# A nanobody at the surface of bacterial RlpA

The starting design was a nanobody (VHH) modelled against RlpA, a probable endolytic peptidoglycan transglycosylase from bacteria.

Target sequence, possibly a single domain: MNNITDPRSLQIGQTLRIPKPQALEKAEVVASWYGQYHHGRPMANGEPFDMHGPTIAHKEIPLGTRVLLKNPATGEQATATVTDRGPYIKGRDVDLSYQLAQQLSLDKQGVGNLIMQVL

Starting nanobody: QVQLVESGGGLVQAGGSLRLSCAASGRTSGILVMGWFRQAPGKEREFVAVVNWSDGDTDYAHSVKGRFTISRDNAKNTVYLQMNSLKPEDTAVYYCAVIIEVRGGGHQTYWGQGTQVTVSS

Predicted starting complex, target first:
């Protein structure tokens, strides 16, 4: 029970006991990418897809959500925004823009594993 | 360079059935998935159903599960959507889609031009 006599005292106690934000939790994802054919076509958020922008597609994460992506094999990282829906390919969890695939060294192999953190 | 030809749309009374078909032609090697999406006026395009091309596994939007059945004929590169117990809220343009793996490791989705399904009350 909170016996509050000094708001600053309560604030200090609460800060020390608060766990890290949920945005730091990590998930392994299977990523692929989409590019030139899709460039300029509408994404689920209503904006045209820019294959050179830092965007991803996901089936369920709310549009506008920011994520951190890490390639555990290379150590490369990138920040992205969820702007689109899909992929609908079995076993795939996210689709990267071409720029993100290049930044994360997935553009040549096409499919790879990343660590994703919602920010 | 893939063409999709949809057919089977039309006007039907609520409770009725329609069967859509979609044949893919052109450079069809590397098909990963075929399926159906739909878009009602003023709404975003939404997922309806897909079939994984290699093993035939299917997935459905919650709103159509139990009423719609997707199936395939691999030899004809054709996907079908059997729509039963149709409701007015199923009224939409239905789009066939095919997802193909491309050289260089990415994938591309090709869309048909759409077929209108209208369910009258």

All structures and effects on binding were predicted by computer rather than measured. Residues are numbered sequentially along each chain, not by an antibody scheme.

The nanobody gathered around a target loop bearing Tyr88, Ile89 and Lys90. Its framework residues Phe37 and Phe47 lay against the tyrosine, Leu32 and Val33 of CDR1 met the isoleucine, and Ile99 of CDR3 touched both. In CDR2, Asn52 rested against the lysine, while Asp55 and Asp57 formed salt bridges with it.

Further along CDR3, binder His107 hydrogen-bonded to target Ser32 and Asp95, touched Ile89 and paired its backbone with that of Trp33. Binder Gln108 and Tyr110 leaned on Tyr37 in a target helix, and the backbone of binder Thr109 hydrogen-bonded to the adjacent His38.

## Step 1. p.Gly106Phe

Binder Gly106, in CDR3, only grazed target Trp33. Replacing it with phenylalanine was predicted to be deleterious, and the starting design remained the current lead. The variant could not be placed reliably on the target; perhaps the rigid ring was hard to accommodate in this part of the loop.

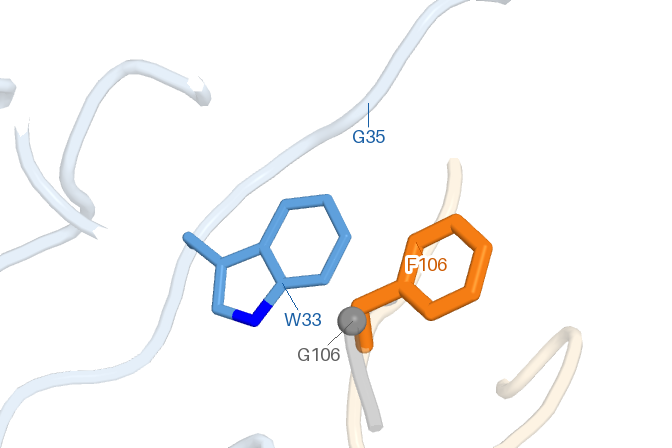
Close-up of p.Gly106Phe, with the old residue in gray, the new side chain in orange and target Trp33 and Gly35 in blue. Dashes in these pictures mark polar contacts in a single prediction; the text goes by what most predictions agree on, which may be fewer bonds.

## Step 2. p.Leu32Glu

Glutamate replaced binder Leu32, the CDR1 residue resting on target Ile89. By the model, this variant was less likely to bind. No dependable arrangement of the complex emerged, but a carboxylate would plausibly be a poor partner for a hydrocarbon side chain.

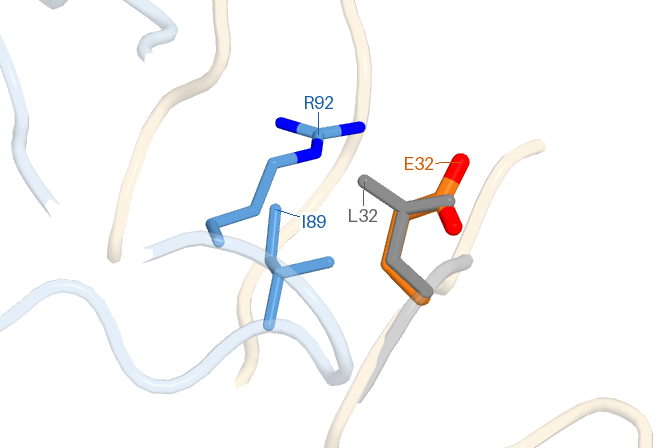
The p.Leu32Glu site with target Ile89 and Arg92.

## Step 3. p.Leu32Glu, p.Val33Leu and p.Gly104Ala

Binder Leu32 and Val33, both against target Ile89, became glutamate and leucine. In CDR3, Gly104, which brushed target Trp33, Asp107 and Lys108, became alanine. The combination was predicted to destabilize the complex severely, and its geometry was uncertain. It fared worse than p.Leu32Glu alone, suggesting an added cost from one or both of the other mutations.

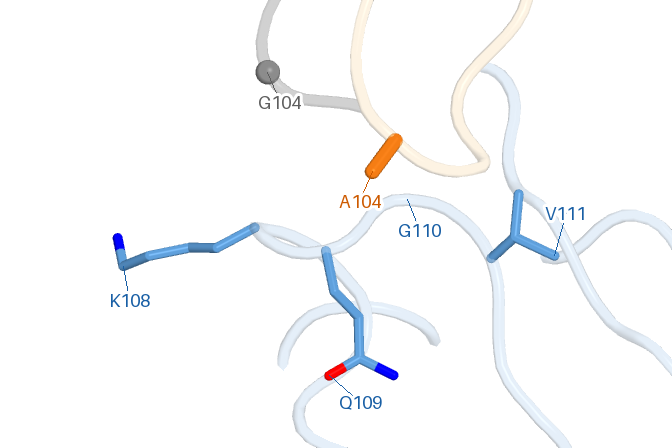
The p.Gly104Ala site, with the variant laid onto the earlier design's pose, beside target Lys108, Gln109, Gly110 and Val111.

## Step 4. p.Val33Ile, p.Asn52Glu and p.His107Tyr

This step altered every CDR: Val33 beside target Ile89, Asn52 beside target Lys90, and His107, which bonded to target Ser32, Trp33 and Asp95. The predicted effect was strongly deleterious, with no trustworthy placement. Tyrosine may have been too large for the histidine's polar niche, although no single mutation could be blamed.

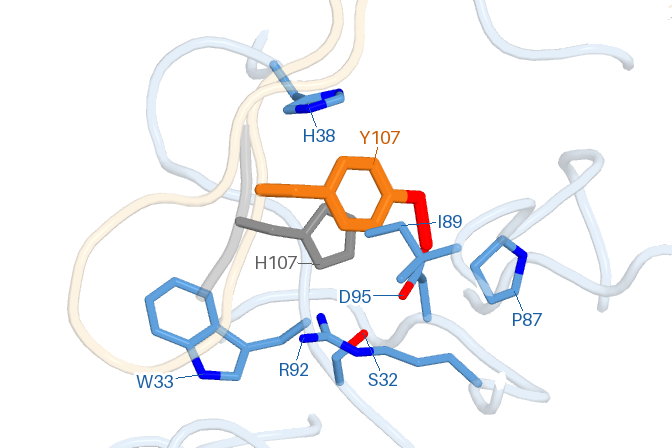
The p.His107Tyr site among target residues including Ser32, Trp33, Ile89 and Asp95.

## Step 5. p.Asn52Lys

Binder Asn52, lying against target Lys90, was changed to lysine. The model rated the variant far less likely to bind and did not settle on a binding mode. Repulsion between neighbouring positive charges was a likely cause.

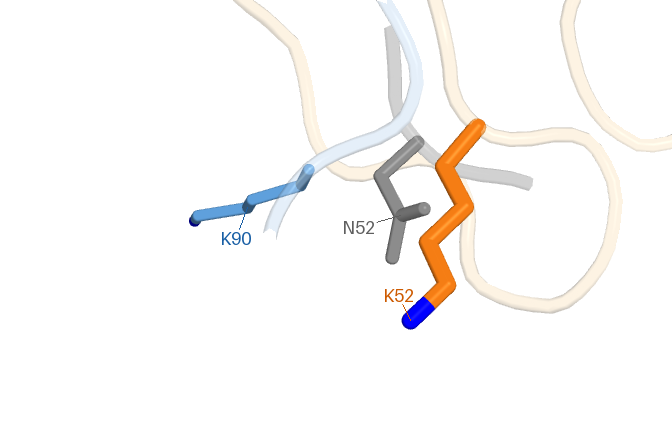
Close-up of p.Asn52Lys with target Lys90.

## Step 6. p.Leu32Phe

Phenylalanine took the place of binder Leu32 next to target Ile89. This was predicted to destabilize the complex greatly, and the new contacts could not be assigned. Taken with step 2, the result suggested that shape mattered here as well as hydrophobicity, with leucine fitting better than a broad ring.

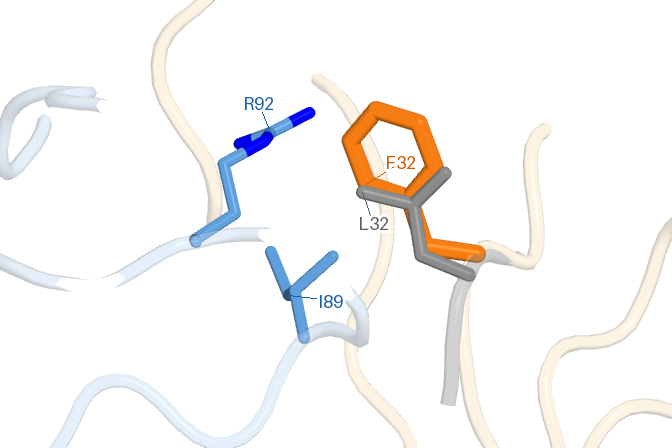
Target Ile89 and Arg92 near the binder's p.Leu32Phe mutation.

## Step 7. p.Asp55Ser, p.Gly105His and p.His107Ser

Serine replaced both binder Asp55, salt-bridged to target Lys90, and binder His107, bonded to target Ser32, Trp33 and Asp95. Histidine replaced binder Gly105, which skimmed target Trp33, Gly110 and Val111. Together the mutations were predicted to be highly deleterious. The complex was poorly defined; losing polar anchors in both CDR2 and CDR3 could explain this, though the individual effects were not separated.

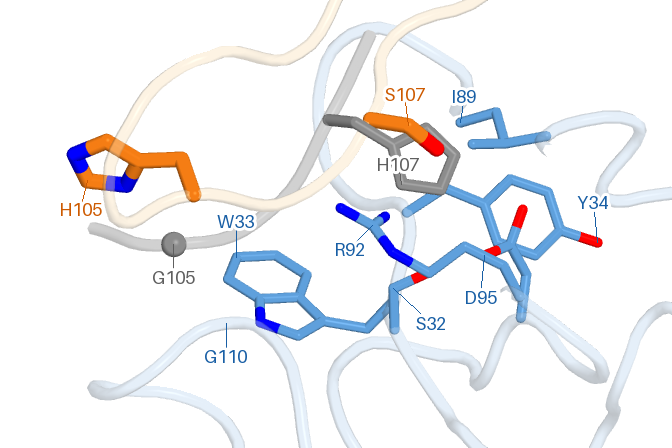
The p.His107Ser and p.Gly105His sites with target residues including Ser32, Trp33, Asp95 and Gly110.

## Step 8. p.Gly106Glu

Binder Gly106, at the edge of target Trp33, became glutamate. The mutation was predicted to be neutral and was not kept. Glu106 made fuller contact with the tryptophan, while the hydrogen bond to target His38 passed from the backbone of binder Thr109 to that of His107. The interface seemed to have traded contacts without a net gain.

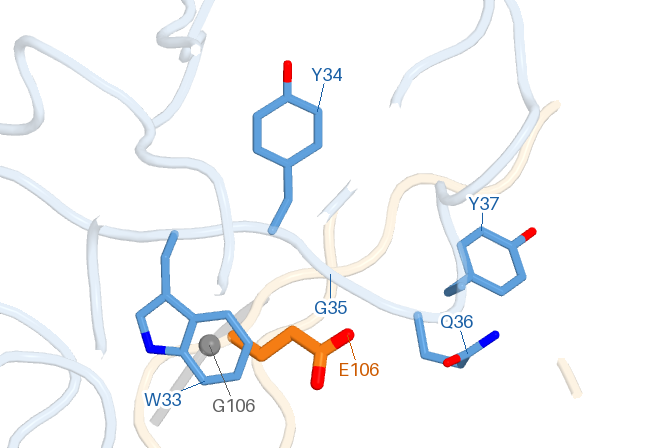
Close-up of p.Gly106Glu with the target stretch from Trp33 to Tyr37.

## Step 9. p.Gly106Ala

Alanine was next tried in place of the same glycine, with its faint contact to target Trp33. By the model, binding was about as likely as before, and the current lead stood. Ala106 settled against the tryptophan, but binder His107 lost its backbone pairing with that residue, possibly cancelling the gain. Position 106 thus appeared to tolerate some side chains without profiting from them.

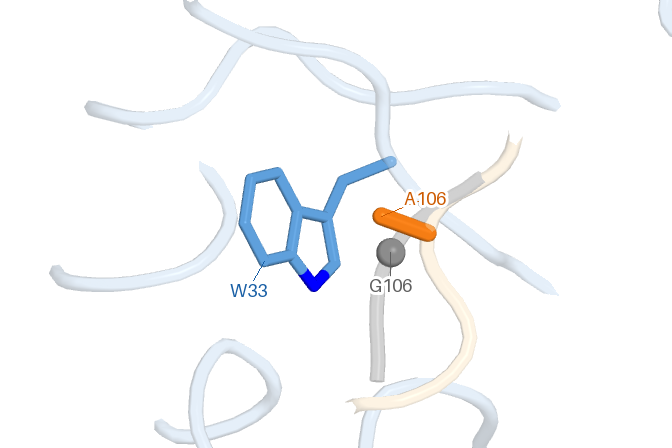
The p.Gly106Ala site beside target Trp33.

## Step 10. p.Gly104Ser

Serine replaced binder Gly104, which lightly touched target Trp33, Asp107 and Lys108. The predicted stability of the complex was essentially unchanged, so glycine stayed. Ser104 rested against Trp33, but so small a side chain probably buried little surface.

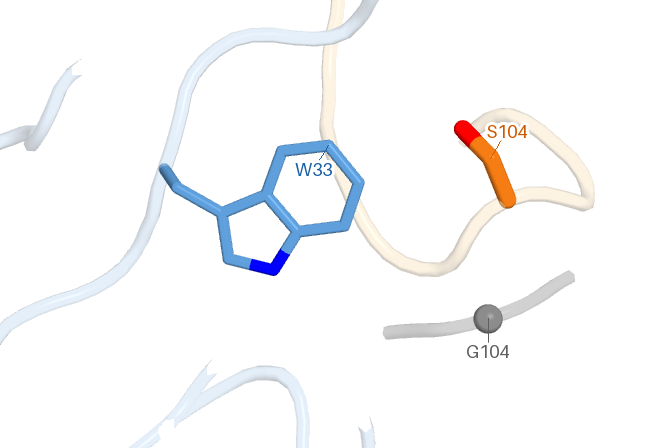
Close-up of p.Gly104Ser with target Trp33.

## Step 11. p.Ile99Arg

Binder Ile99, the CDR3 residue spanning target Tyr88 and Ile89, became arginine. The variant was much less likely to bind, by the model, and had no reliable docked position. A long, charged side chain probably disrupted the hydrophobic centre of the interface.

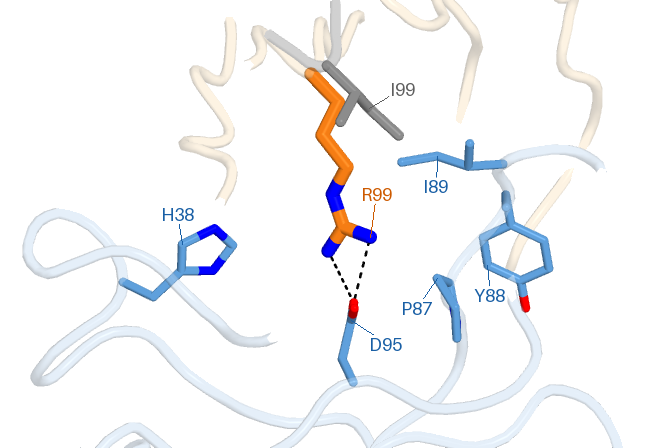
The p.Ile99Arg site with target His38, Pro87, Tyr88, Ile89 and Asp95.

## Step 12. p.Val33Pro, p.Asn52Asp and p.Gly106Arg

Binder Val33 and Asn52, in contact with target Ile89 and Lys90 respectively, became proline and aspartate, while binder Gly106, grazing target Trp33, became arginine. The set was predicted to destabilize the complex. Proline might have distorted CDR1, but with simultaneous mutations and no firm structure, the cause remained open.

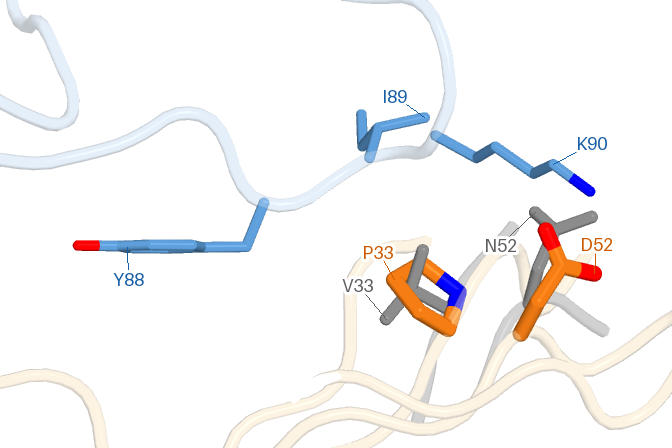
The p.Val33Pro and p.Asn52Asp sites with target Tyr88, Ile89 and Lys90.

## Step 13. p.Asn52Leu

Leucine, similar in size but nonpolar, replaced binder Asn52 alongside target Lys90. This was predicted to be strongly deleterious, and the nanobody's position was left uncertain. Together with step 5, it suggested that the site needed polarity without positive charge.

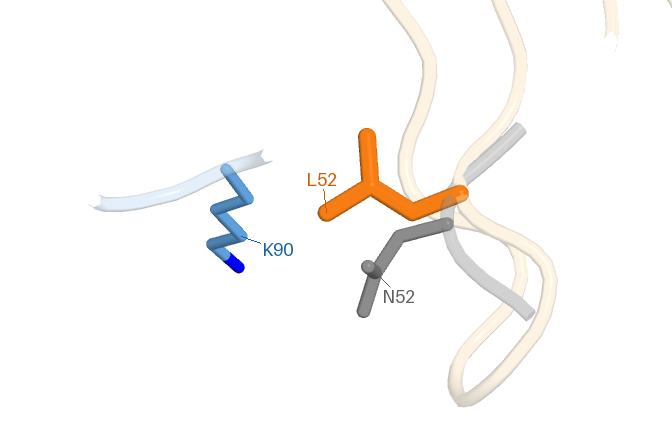
Target Lys90 beside the binder's p.Asn52Leu mutation.

## Step 14. p.Gln108His

Binder Gln108, in CDR3, leaned on target Tyr37 and was changed to histidine. The mutation was predicted to be beneficial, and the variant became the current lead.

His108 kept the tyrosine contact, also lay against target Gly35, and hydrogen-bonded to the backbone of target Gln36 and Tyr37. Its neighbour His107 gained a backbone pairing with Gly35. A flat ring bearing polar nitrogens probably suited the start of this helix because it could both pack closely and satisfy exposed backbone groups.

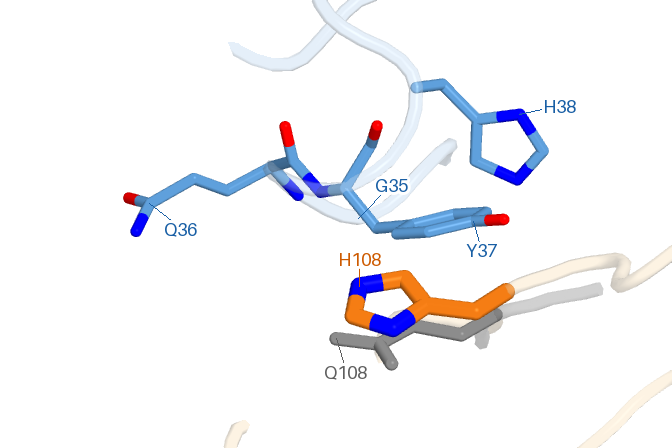
Close-up of p.Gln108His with target Gly35, Gln36, Tyr37 and His38.

## Step 15. p.Arg103Gly

Binder Arg103, a CDR3 residue with no lasting target contact, was reduced to glycine. The predicted effect was neutral, leaving the current lead unchanged. Gly103 did not engage the target either, so the side chain here seemed dispensable.

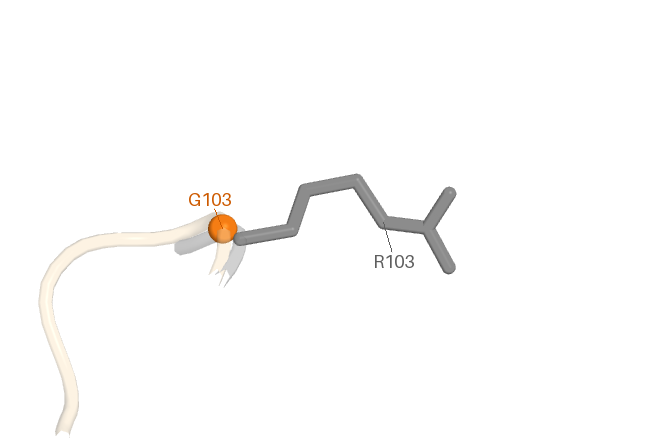
The p.Arg103Gly site, with no target residue near enough to be drawn.

## Step 16. p.Asn52Glu

Glutamate replaced binder Asn52 beside target Lys90, this time as the only new mutation. It was predicted to stabilize the complex and joined His108 in the current lead.

Glu52 still lay along the lysine and now hydrogen-bonded to its backbone. Its extra length probably supplied the reach, and its negative charge would suit the surroundings, although no salt bridge was modelled for it. The loss in step 4 therefore more likely arose from the accompanying mutations, with the caveat that His108 was absent then.

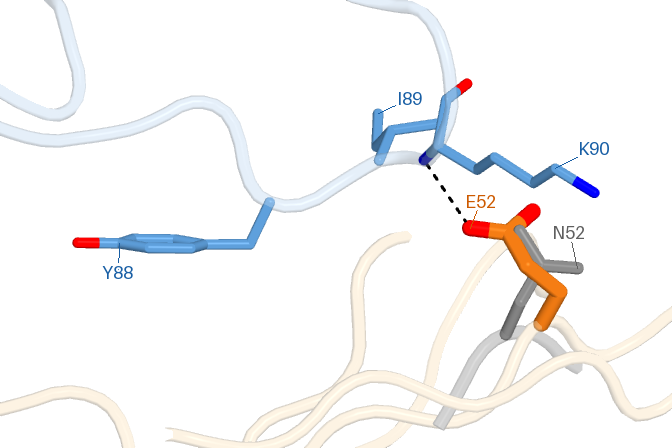
The p.Asn52Glu site with target Tyr88, Ile89 and Lys90.

## Step 17. p.Val102Ile, p.Arg103Gly and p.Gly104Thr

Three consecutive CDR3 residues changed. Binder Val102 and Arg103 had no persistent target contact, and Gly104 only brushed target Trp33, Asp107 and Lys108. By the model, the variant was more likely to bind, and all three mutations entered the current lead.

Ile102 now pressed against target Trp33, while Thr104 made a backbone hydrogen bond to that residue and touched target Gly110. Gly103 remained out of contact, and binder Asp57 lost its close packing against target Lys90. Better coverage of the tryptophan was a plausible explanation, perhaps helped by glycine's flexibility. Since p.Arg103Gly alone had been neutral, the gain probably involved the other mutations, but neither was tested separately.

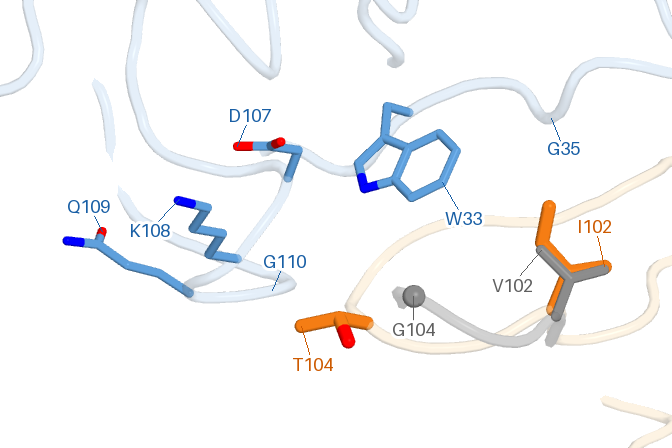
The p.Gly104Thr and p.Val102Ile sites with target residues including Trp33, Asp107, Lys108 and Gly110.

## Step 18. p.Asp55Lys

Lysine reversed the charge of binder Asp55, a salt-bridge partner of target Lys90. The mutation was predicted to be severely deleterious and was discarded. Lys55 found no stable partner on the target, and binder Glu52 lost its hydrogen bond to the Lys90 backbone. Charge repulsion had probably unsettled the neighbouring part of CDR2 as well.

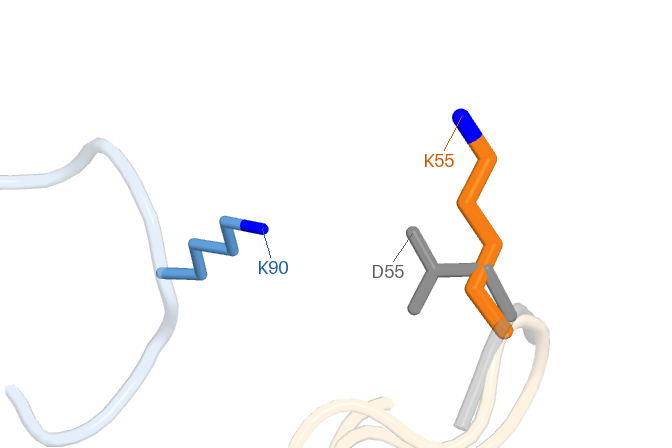
Close-up of p.Asp55Lys with target Lys90.

## Step 19. p.Val33Pro

Binder Val33, against target Ile89, became proline. The model made this variant far less likely to bind than the current lead and could not place it with confidence. Proline restricts the backbone and lacks an amide hydrogen, so it may have deformed CDR1. It could also have contributed to the loss in step 12.

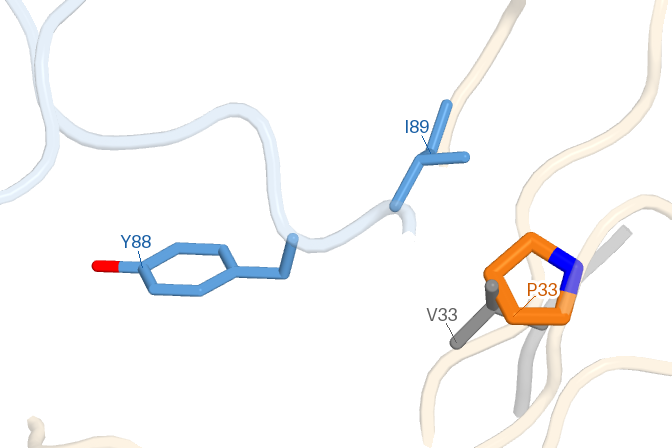
The p.Val33Pro site with target Tyr88 and Ile89.

## The resulting design and the target's preferences

The best design overall came from step 17: QVQLVESGGGLVQAGGSLRLSCAASGRTSGILVMGWFRQAPGKEREFVAVVEWSDGDTDYAHSVKGRFTISRDNAKNTVYLQMNSLKPEDTAVYYCAVIIEIGTGGHHTYWGQGTQVTVSS

It carried p.Asn52Glu, p.Val102Ile, p.Arg103Gly, p.Gly104Thr and p.Gln108His. By the model it was far more likely to bind than the starting design, although the interface was predicted with only moderate confidence. Binder Asp55 and Asp57 retained their salt bridges to target Lys90, framework Glu44 formed one with target Arg85, and binder Gly105 paired with the backbone of target Trp33. Binder Leu32 was no longer among the main contacts.

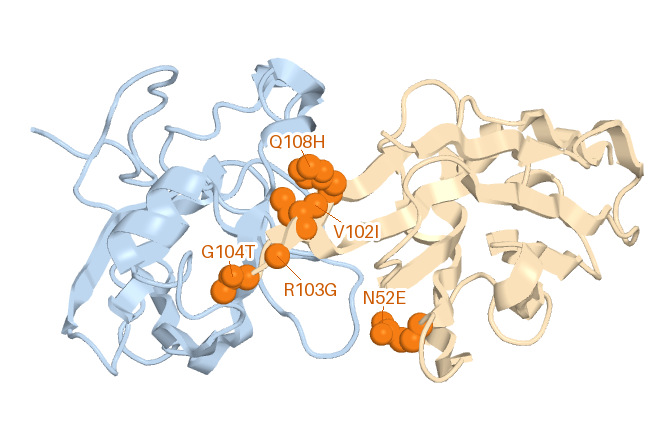
The whole final complex, with the target in pale blue, the binder in pale orange and side chains that differ from the start as orange spheres.

Around target Tyr88 and Ile89, the predictions favored a closely fitted nonpolar surface, supplied by binder Val33, Phe37, Phe47 and Ile99. Around target Lys90 they favored acidic side chains, namely binder Glu52, Asp55 and Asp57. Along target Trp33 to His38, they favored a CDR3 rich in backbone hydrogen bonds, with His107 also engaging target Asp95, His108 and Tyr110 meeting the helix, and Ile102, Gly103 and Thr104 taken as a set near the tryptophan.

Merely adding contact with target Trp33 through binder Ser104, Ala106 or Glu106 brought no predicted gain. On the binder, the predictions argued against lysine at 52 or 55, leucine at 52, arginine at 99, glutamate or phenylalanine at 32, proline at 33 and phenylalanine at 106. Replacing His107 also looked risky, although it was only tried alongside other mutations.